# Minibinder design against a bacterial HTH cro/C1-type domain-containing protein

Target sequence: MIRQPENFPEQVKEVRRQLGLSQEELAHALGVSFATVNRWENGKTMPSKLAQRQFVSFCMDKNIDPTTGTGKP

Starting binder: SESILDKIEKLENELGDKIDKAKKKILKGGSIEALEKVVRESEKLIDELAGEVTSPEAKAEFKEMENLFNILVKELEELLAKAKQ

Computed backbone of the complex, before any changes:
Amino acid sequence: MIRQPENFPEQVKEVRRQLGLSQEELAHALGVSFATVNRWENGKTMPSKLAQRQFVSFCMDKNIDPTTGTGKP
Amino acid sequence: SESILDKIEKLENELGDKIDKAKKKILKGGSIEALEKVVRESEKLIDELAGEVTSPEAKAEFKEMENLFNILVKELEELLAKAKQ
Repeated sequence: MIRQPENFPEQVKEVRRQLGLSQEELAHALGVSFATVNRWENGKTMPSKLAQRQFVSFCMDKNIDPTTGTGKP
Repeated sequence: SESILDKIEKLENELGDKIDKAKKKILKGGSIEALEKVVRESEKLIDELAGEVTSPEAKAEFKEMENLFNILVKELEELLAKAKQ
């Protein structure tokens, strides 16, 4: 994905939903802090390119499409 | 003027770009030099900024950046090993 994710907060929530994880558990799995995941989900910060790369890599490793359900009515 | 948090964010974006460039070169031809270059250049930039990181908030953000970078470099190492097989 070359385009910046316009719906990144929802993508993060969707990944947590698919894996059955809390924010703290996802943060552990991604190698970031709880605060980072919380800020992402609340739309307070955009991920850096480094963080976005890790998020994409994590989703690929788990065979998850983070855009599933985002933008669906 | 630019805050330390702004500088950390800019470095994170630059490191992401370097990782992307190295990944493309590794996929094209398995270049160990591409991996070595991204590590060397990135560690130099990280070390240069480290001296400006003094507040607890900046230290937390800087540590998170380092952790993410190390994870992604390990992924490049694994990719390179597969490309050389």

All structures here are computed, and every verdict on binding is a prediction rather than a measurement.

## Around target Lys49 and Leu50

The first step pairs N13K with I19L in binder helix 1 and gives a poorer predicted binder. Asn13 originally rests against target Lys49 and hydrogen-bonds to its backbone, while Ile19 only grazes target Leu50 and Arg53. The variant cannot be placed reliably, and neither swap can be blamed alone.

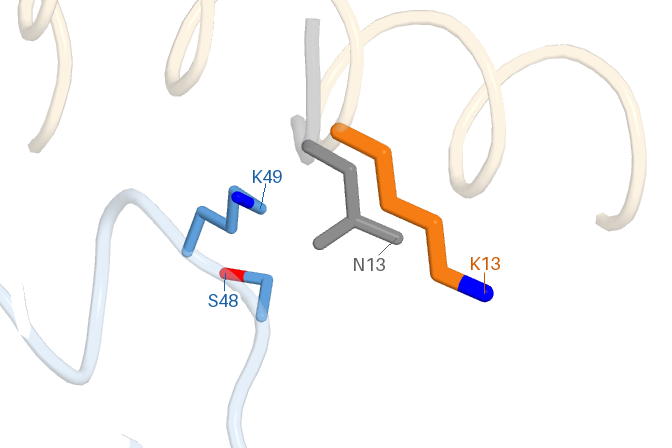
N13K, with the old side chain in gray, the new one in orange, and target Ser48 and Lys49 in blue. Only one of the repeated predictions is pictured each time, with dashes for its possible hydrogen bonds; some don't hold up in repeat predictions, and the text doesn't count them.

F69M, in helix 3, leaves predicted binding about the same. Either side chain only brushes target Leu50, and a hydrogen bond from binder Glu12 to target Ser48 disappears at no evident cost. The starting sequence remains the working design.

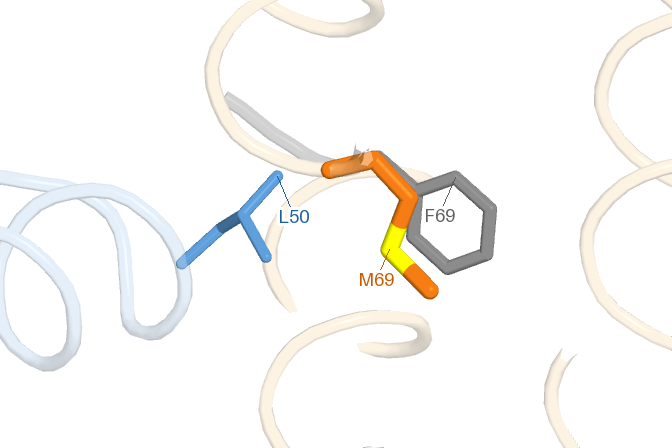
F69M beside target Leu50.

D17A, in helix 1, is expected to hurt and is dropped. Alanine cannot supply the salt bridge that Asp17 makes with target Lys49, a likely explanation, although the variant's own placement is uncertain.

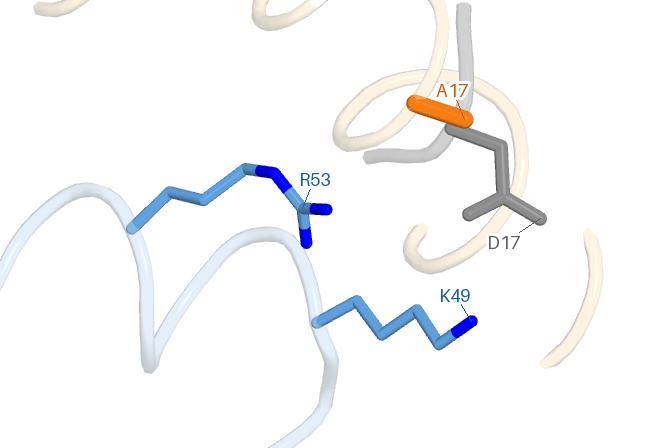
D17A with target Lys49 and Arg53.

## Along binder helix 3

With E75K, the modelled interface improves. Glu75 hydrogen-bonds to target Ser57; lysine keeps that bond, lies against the serine, and adds a hydrogen bond to target Gln54 and a salt bridge to target Asp61. A positive charge probably suits this acidic neighbor better. The swap enters the working design.

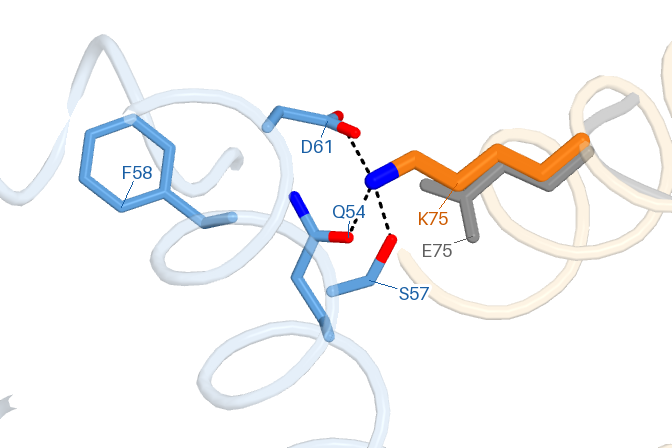
E75K with target Gln54, Ser57, Phe58 and Asp61.

Together, E12I in helix 1 and E64L in helix 3 are predicted to destabilize the complex greatly. In the working design, Glu12 sits against target Ser48 and Leu50, while Glu64 contacts target Val32 and hydrogen-bonds to Ser33 and Thr36. Leucine's side chain cannot form such bonds, but with two swaps and no dependable model the cause stays open. Neither is kept.

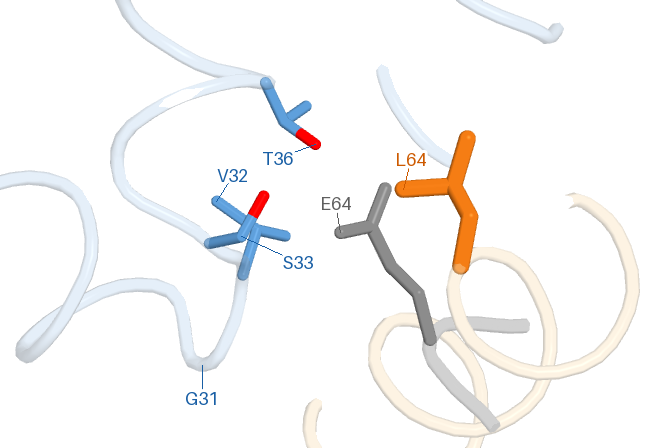
E64L with target Gly31, Val32, Ser33 and Thr36.

L68N makes a far poorer predicted binder and is discarded. Leu68 nestles among target Val32, Leu50, Ala51 and Gln54, whereas the variant finds no convincing position on the target. Burying a polar amide in this largely hydrophobic patch is probably costly.

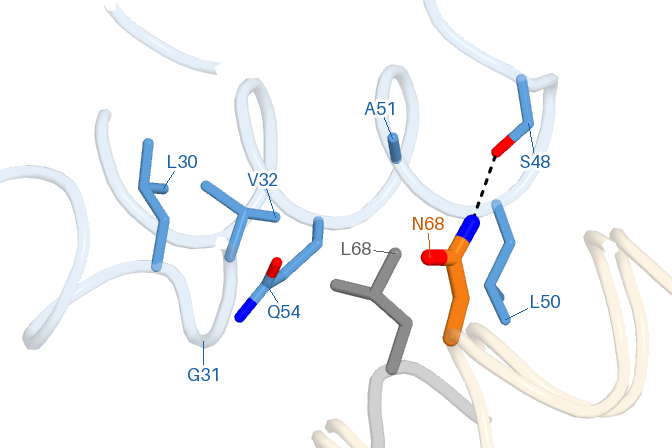
L68N with target residues including Val32, Leu50, Ala51 and Gln54.

F69H makes little predicted difference, so Phe69 stays. Like phenylalanine and methionine, histidine only skims target Leu50, suggesting that this position is peripheral.

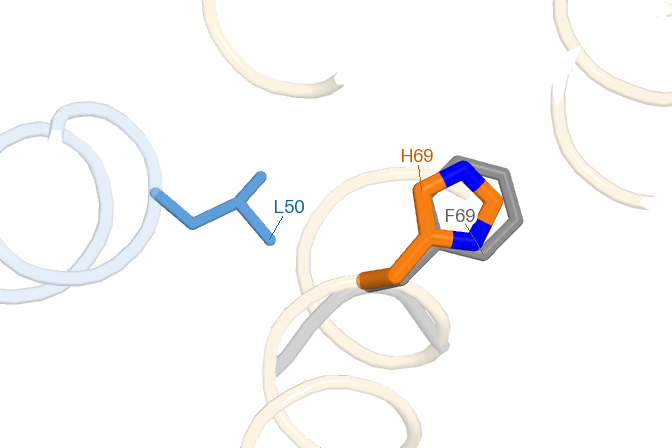
F69H beside target Leu50.

## The basic side chains of target Arg53 and Lys49

D20G, in helix 1, is predicted to boost binding greatly and joins the working design. Asp20 leans on target Arg53 and forms a salt bridge with it. Glycine hardly reaches the arginine, but binder Ile19 now settles against it. Removing the side chain may allow a closer fit that outweighs the lost charge pair.

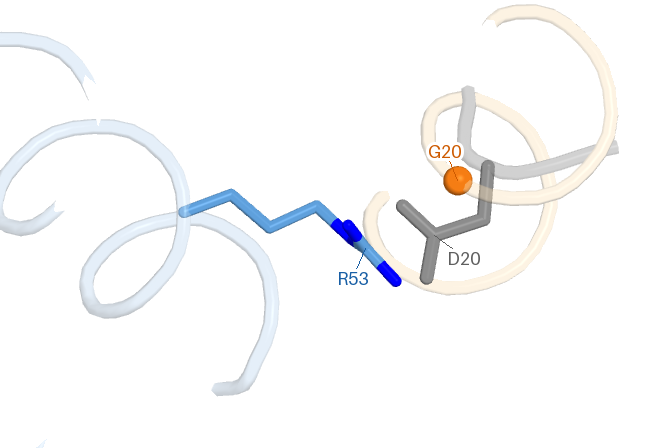
D20G beside target Arg53.

Under D17E, the modelled interface deteriorates, and Asp17 is retained. Both acids touch target Lys49 and form a salt bridge with it, so the contacts do not explain the difference.

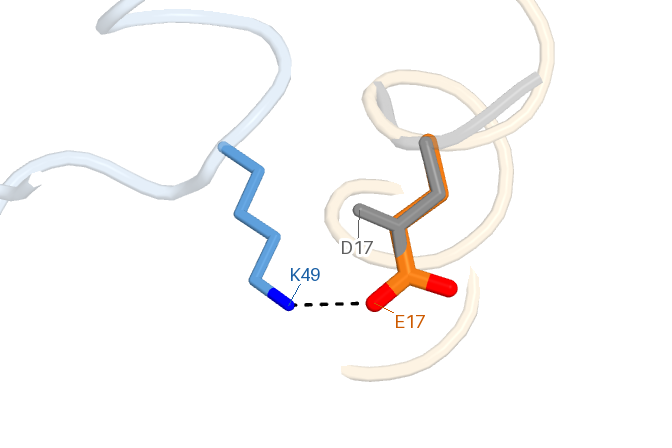
D17E beside target Lys49.

## The hydrophobic patch at target Leu50

M65A, in helix 3, is expected neither to help nor to hurt and is not adopted. Methionine and alanine both make only marginal contact with target Leu50, so the longer side chain apparently adds little.

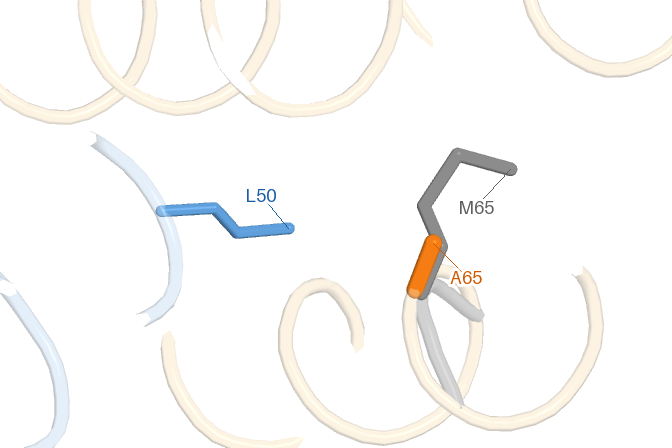
M65A beside target Leu50.

L68I is predicted to diminish binding, so leucine stays. Isoleucine meets the same target residues: Val32, Leu50, Ala51 and Gln54. The contacts offer no explanation, though a side chain branching nearer the backbone may fit the patch or the helix less well.

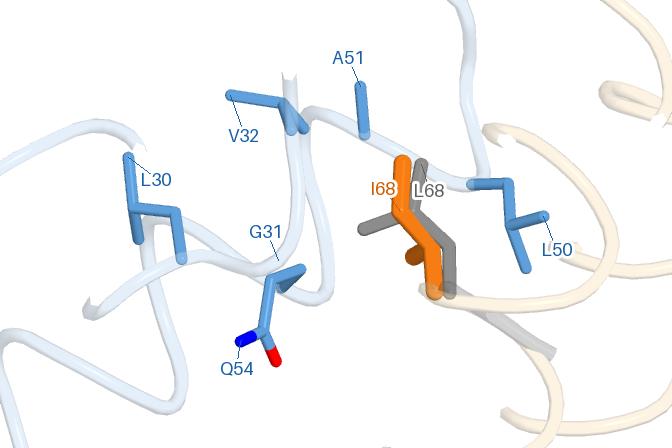
L68I with target residues including Val32, Leu50, Ala51 and Gln54.

## The target loops at Ser48 and Ser33

Combining E9F in helix 1 with A60E in helix 3 yields a better predicted binder, and both pass into the working design. Glu9 has no lasting target contact, but Phe9 lies against target Pro47 and Ser48, and binder Glu12 regains its hydrogen bond to Ser48. Position 60 has no steady partner before or after. The aromatic contact is a plausible cause, but this step does not separate the swaps.

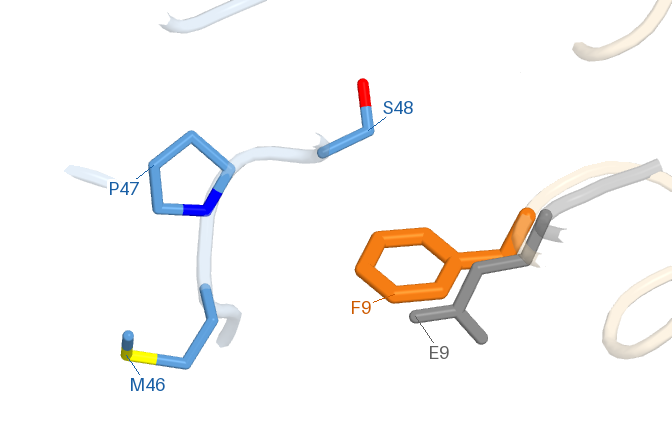
E9F with target Met46, Pro47 and Ser48.

N13T is expected to hurt badly and is set aside. Threonine still touches target Lys49 but loses the hydrogen bond to its backbone, which suggests that the reach and geometry of the asparagine amide matter.

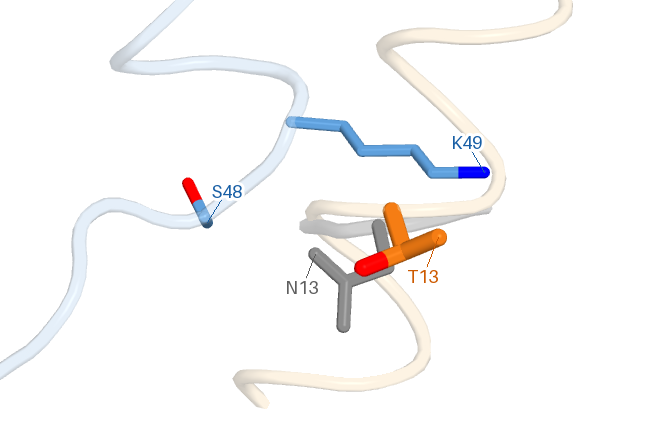
N13T with target Ser48 and Lys49.

With E12M, the modelled interface deteriorates sharply, so Glu12 remains. Methionine keeps the contact with target Leu50 but neither touches nor hydrogen-bonds to target Ser48. Earlier steps lose that bond without evident harm, so the wider loss of contact, or of the charge, may matter more.

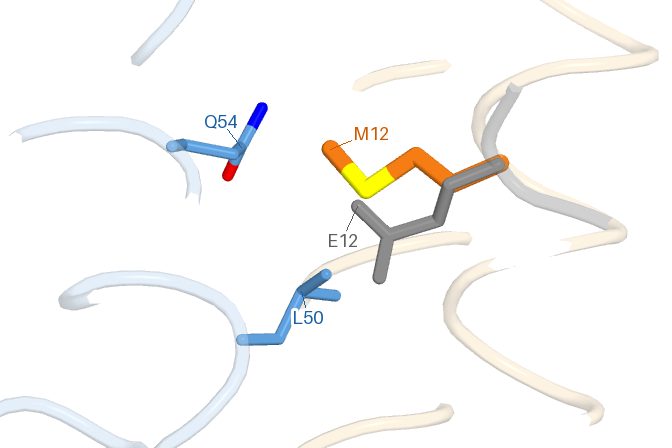
E12M with target Leu50 and Gln54, the old binder laid onto the new pose.

E64N leaves predicted binding essentially unchanged and is not carried forward. Asparagine retains the contact with target Val32 and the hydrogen bonds to target Thr36 and the Ser33 backbone, but no longer nestles against Thr36 or bonds to the Ser33 side chain. Binder Glu60 now touches and hydrogen-bonds to that serine, perhaps compensating.

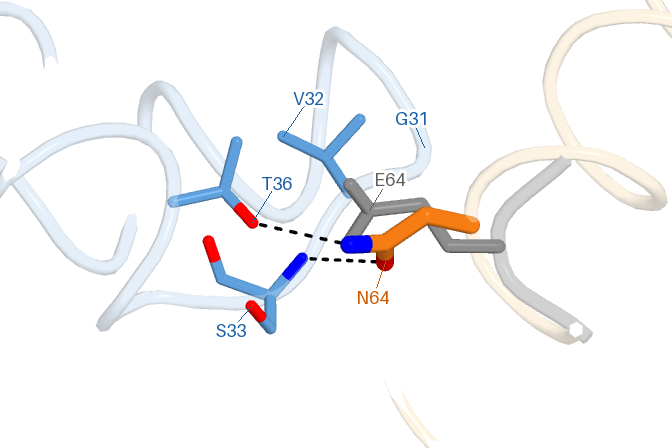
E64N with target Gly31, Val32, Ser33 and Thr36.

Pairing E12M with G51K, in helix 2, is predicted to destabilize the complex severely, and neither swap is kept. Binder Gly51 has no stable target contact, and the variant cannot be positioned with confidence. Replacing Glu12, with its hold on target Ser48, could account for the result, since E12M alone also fares badly.

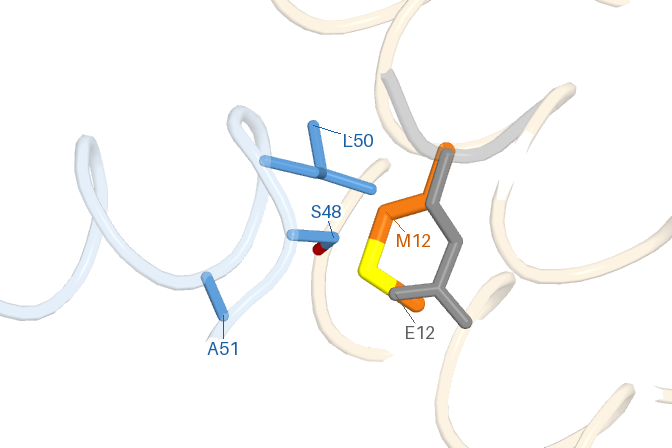
E12M with target Ser48, Leu50 and Ala51, the variant laid onto the earlier design's pose.

## The whole interface

The best design carries E9F, D20G, A60E and E75K. It is a far better predicted binder than the start, and its interface is modelled with confidence.

Final binder: SESILDKIFKLENELGDKIGKAKKKILKGGSIEALEKVVRESEKLIDELAGEVTSPEAKEEFKEMENLFNILVKKLEELLAKAKQ

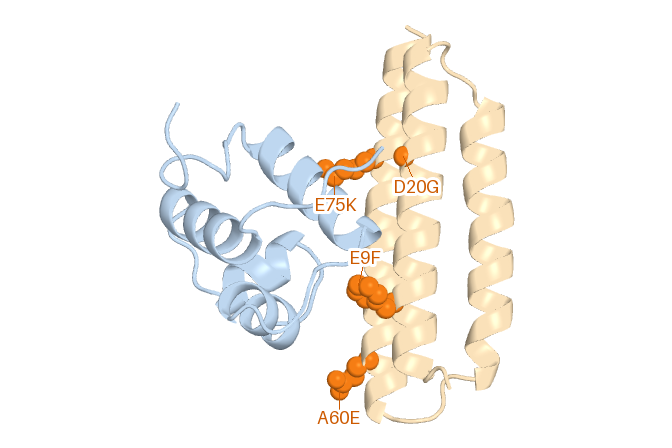
The final complex, with the target in pale blue, the binder in pale orange, and side chains that differ from the start as orange spheres.

On binder helix 3, the predictions favor leucine at 68 for the patch around target Val32 and Leu50, lysine at 75 facing target Asp61, and a hydrogen-bonding glutamate or asparagine at 64 by target Ser33 and Thr36. Binder Glu61, Asn67 and Leu72 also engage the target but are untested, while positions 65 and 69 tolerate the swaps tried.

On helix 1, they favor Glu12 against target Ser48, Asn13 and Asp17 at target Lys49, and glycine at 20, which appears to let Ile19 meet target Arg53. Binder Gly16 also hydrogen-bonds to that arginine through its backbone in the final model. Phe9, over target Pro47, is supported only jointly with Glu60.

The predictions argue against asparagine at 68, methionine at 12, threonine at 13 and alanine at 17. Even the conservative L68I and D17E are expected to hurt, so at these positions the target seems to need a particular side-chain shape as well as suitable chemistry.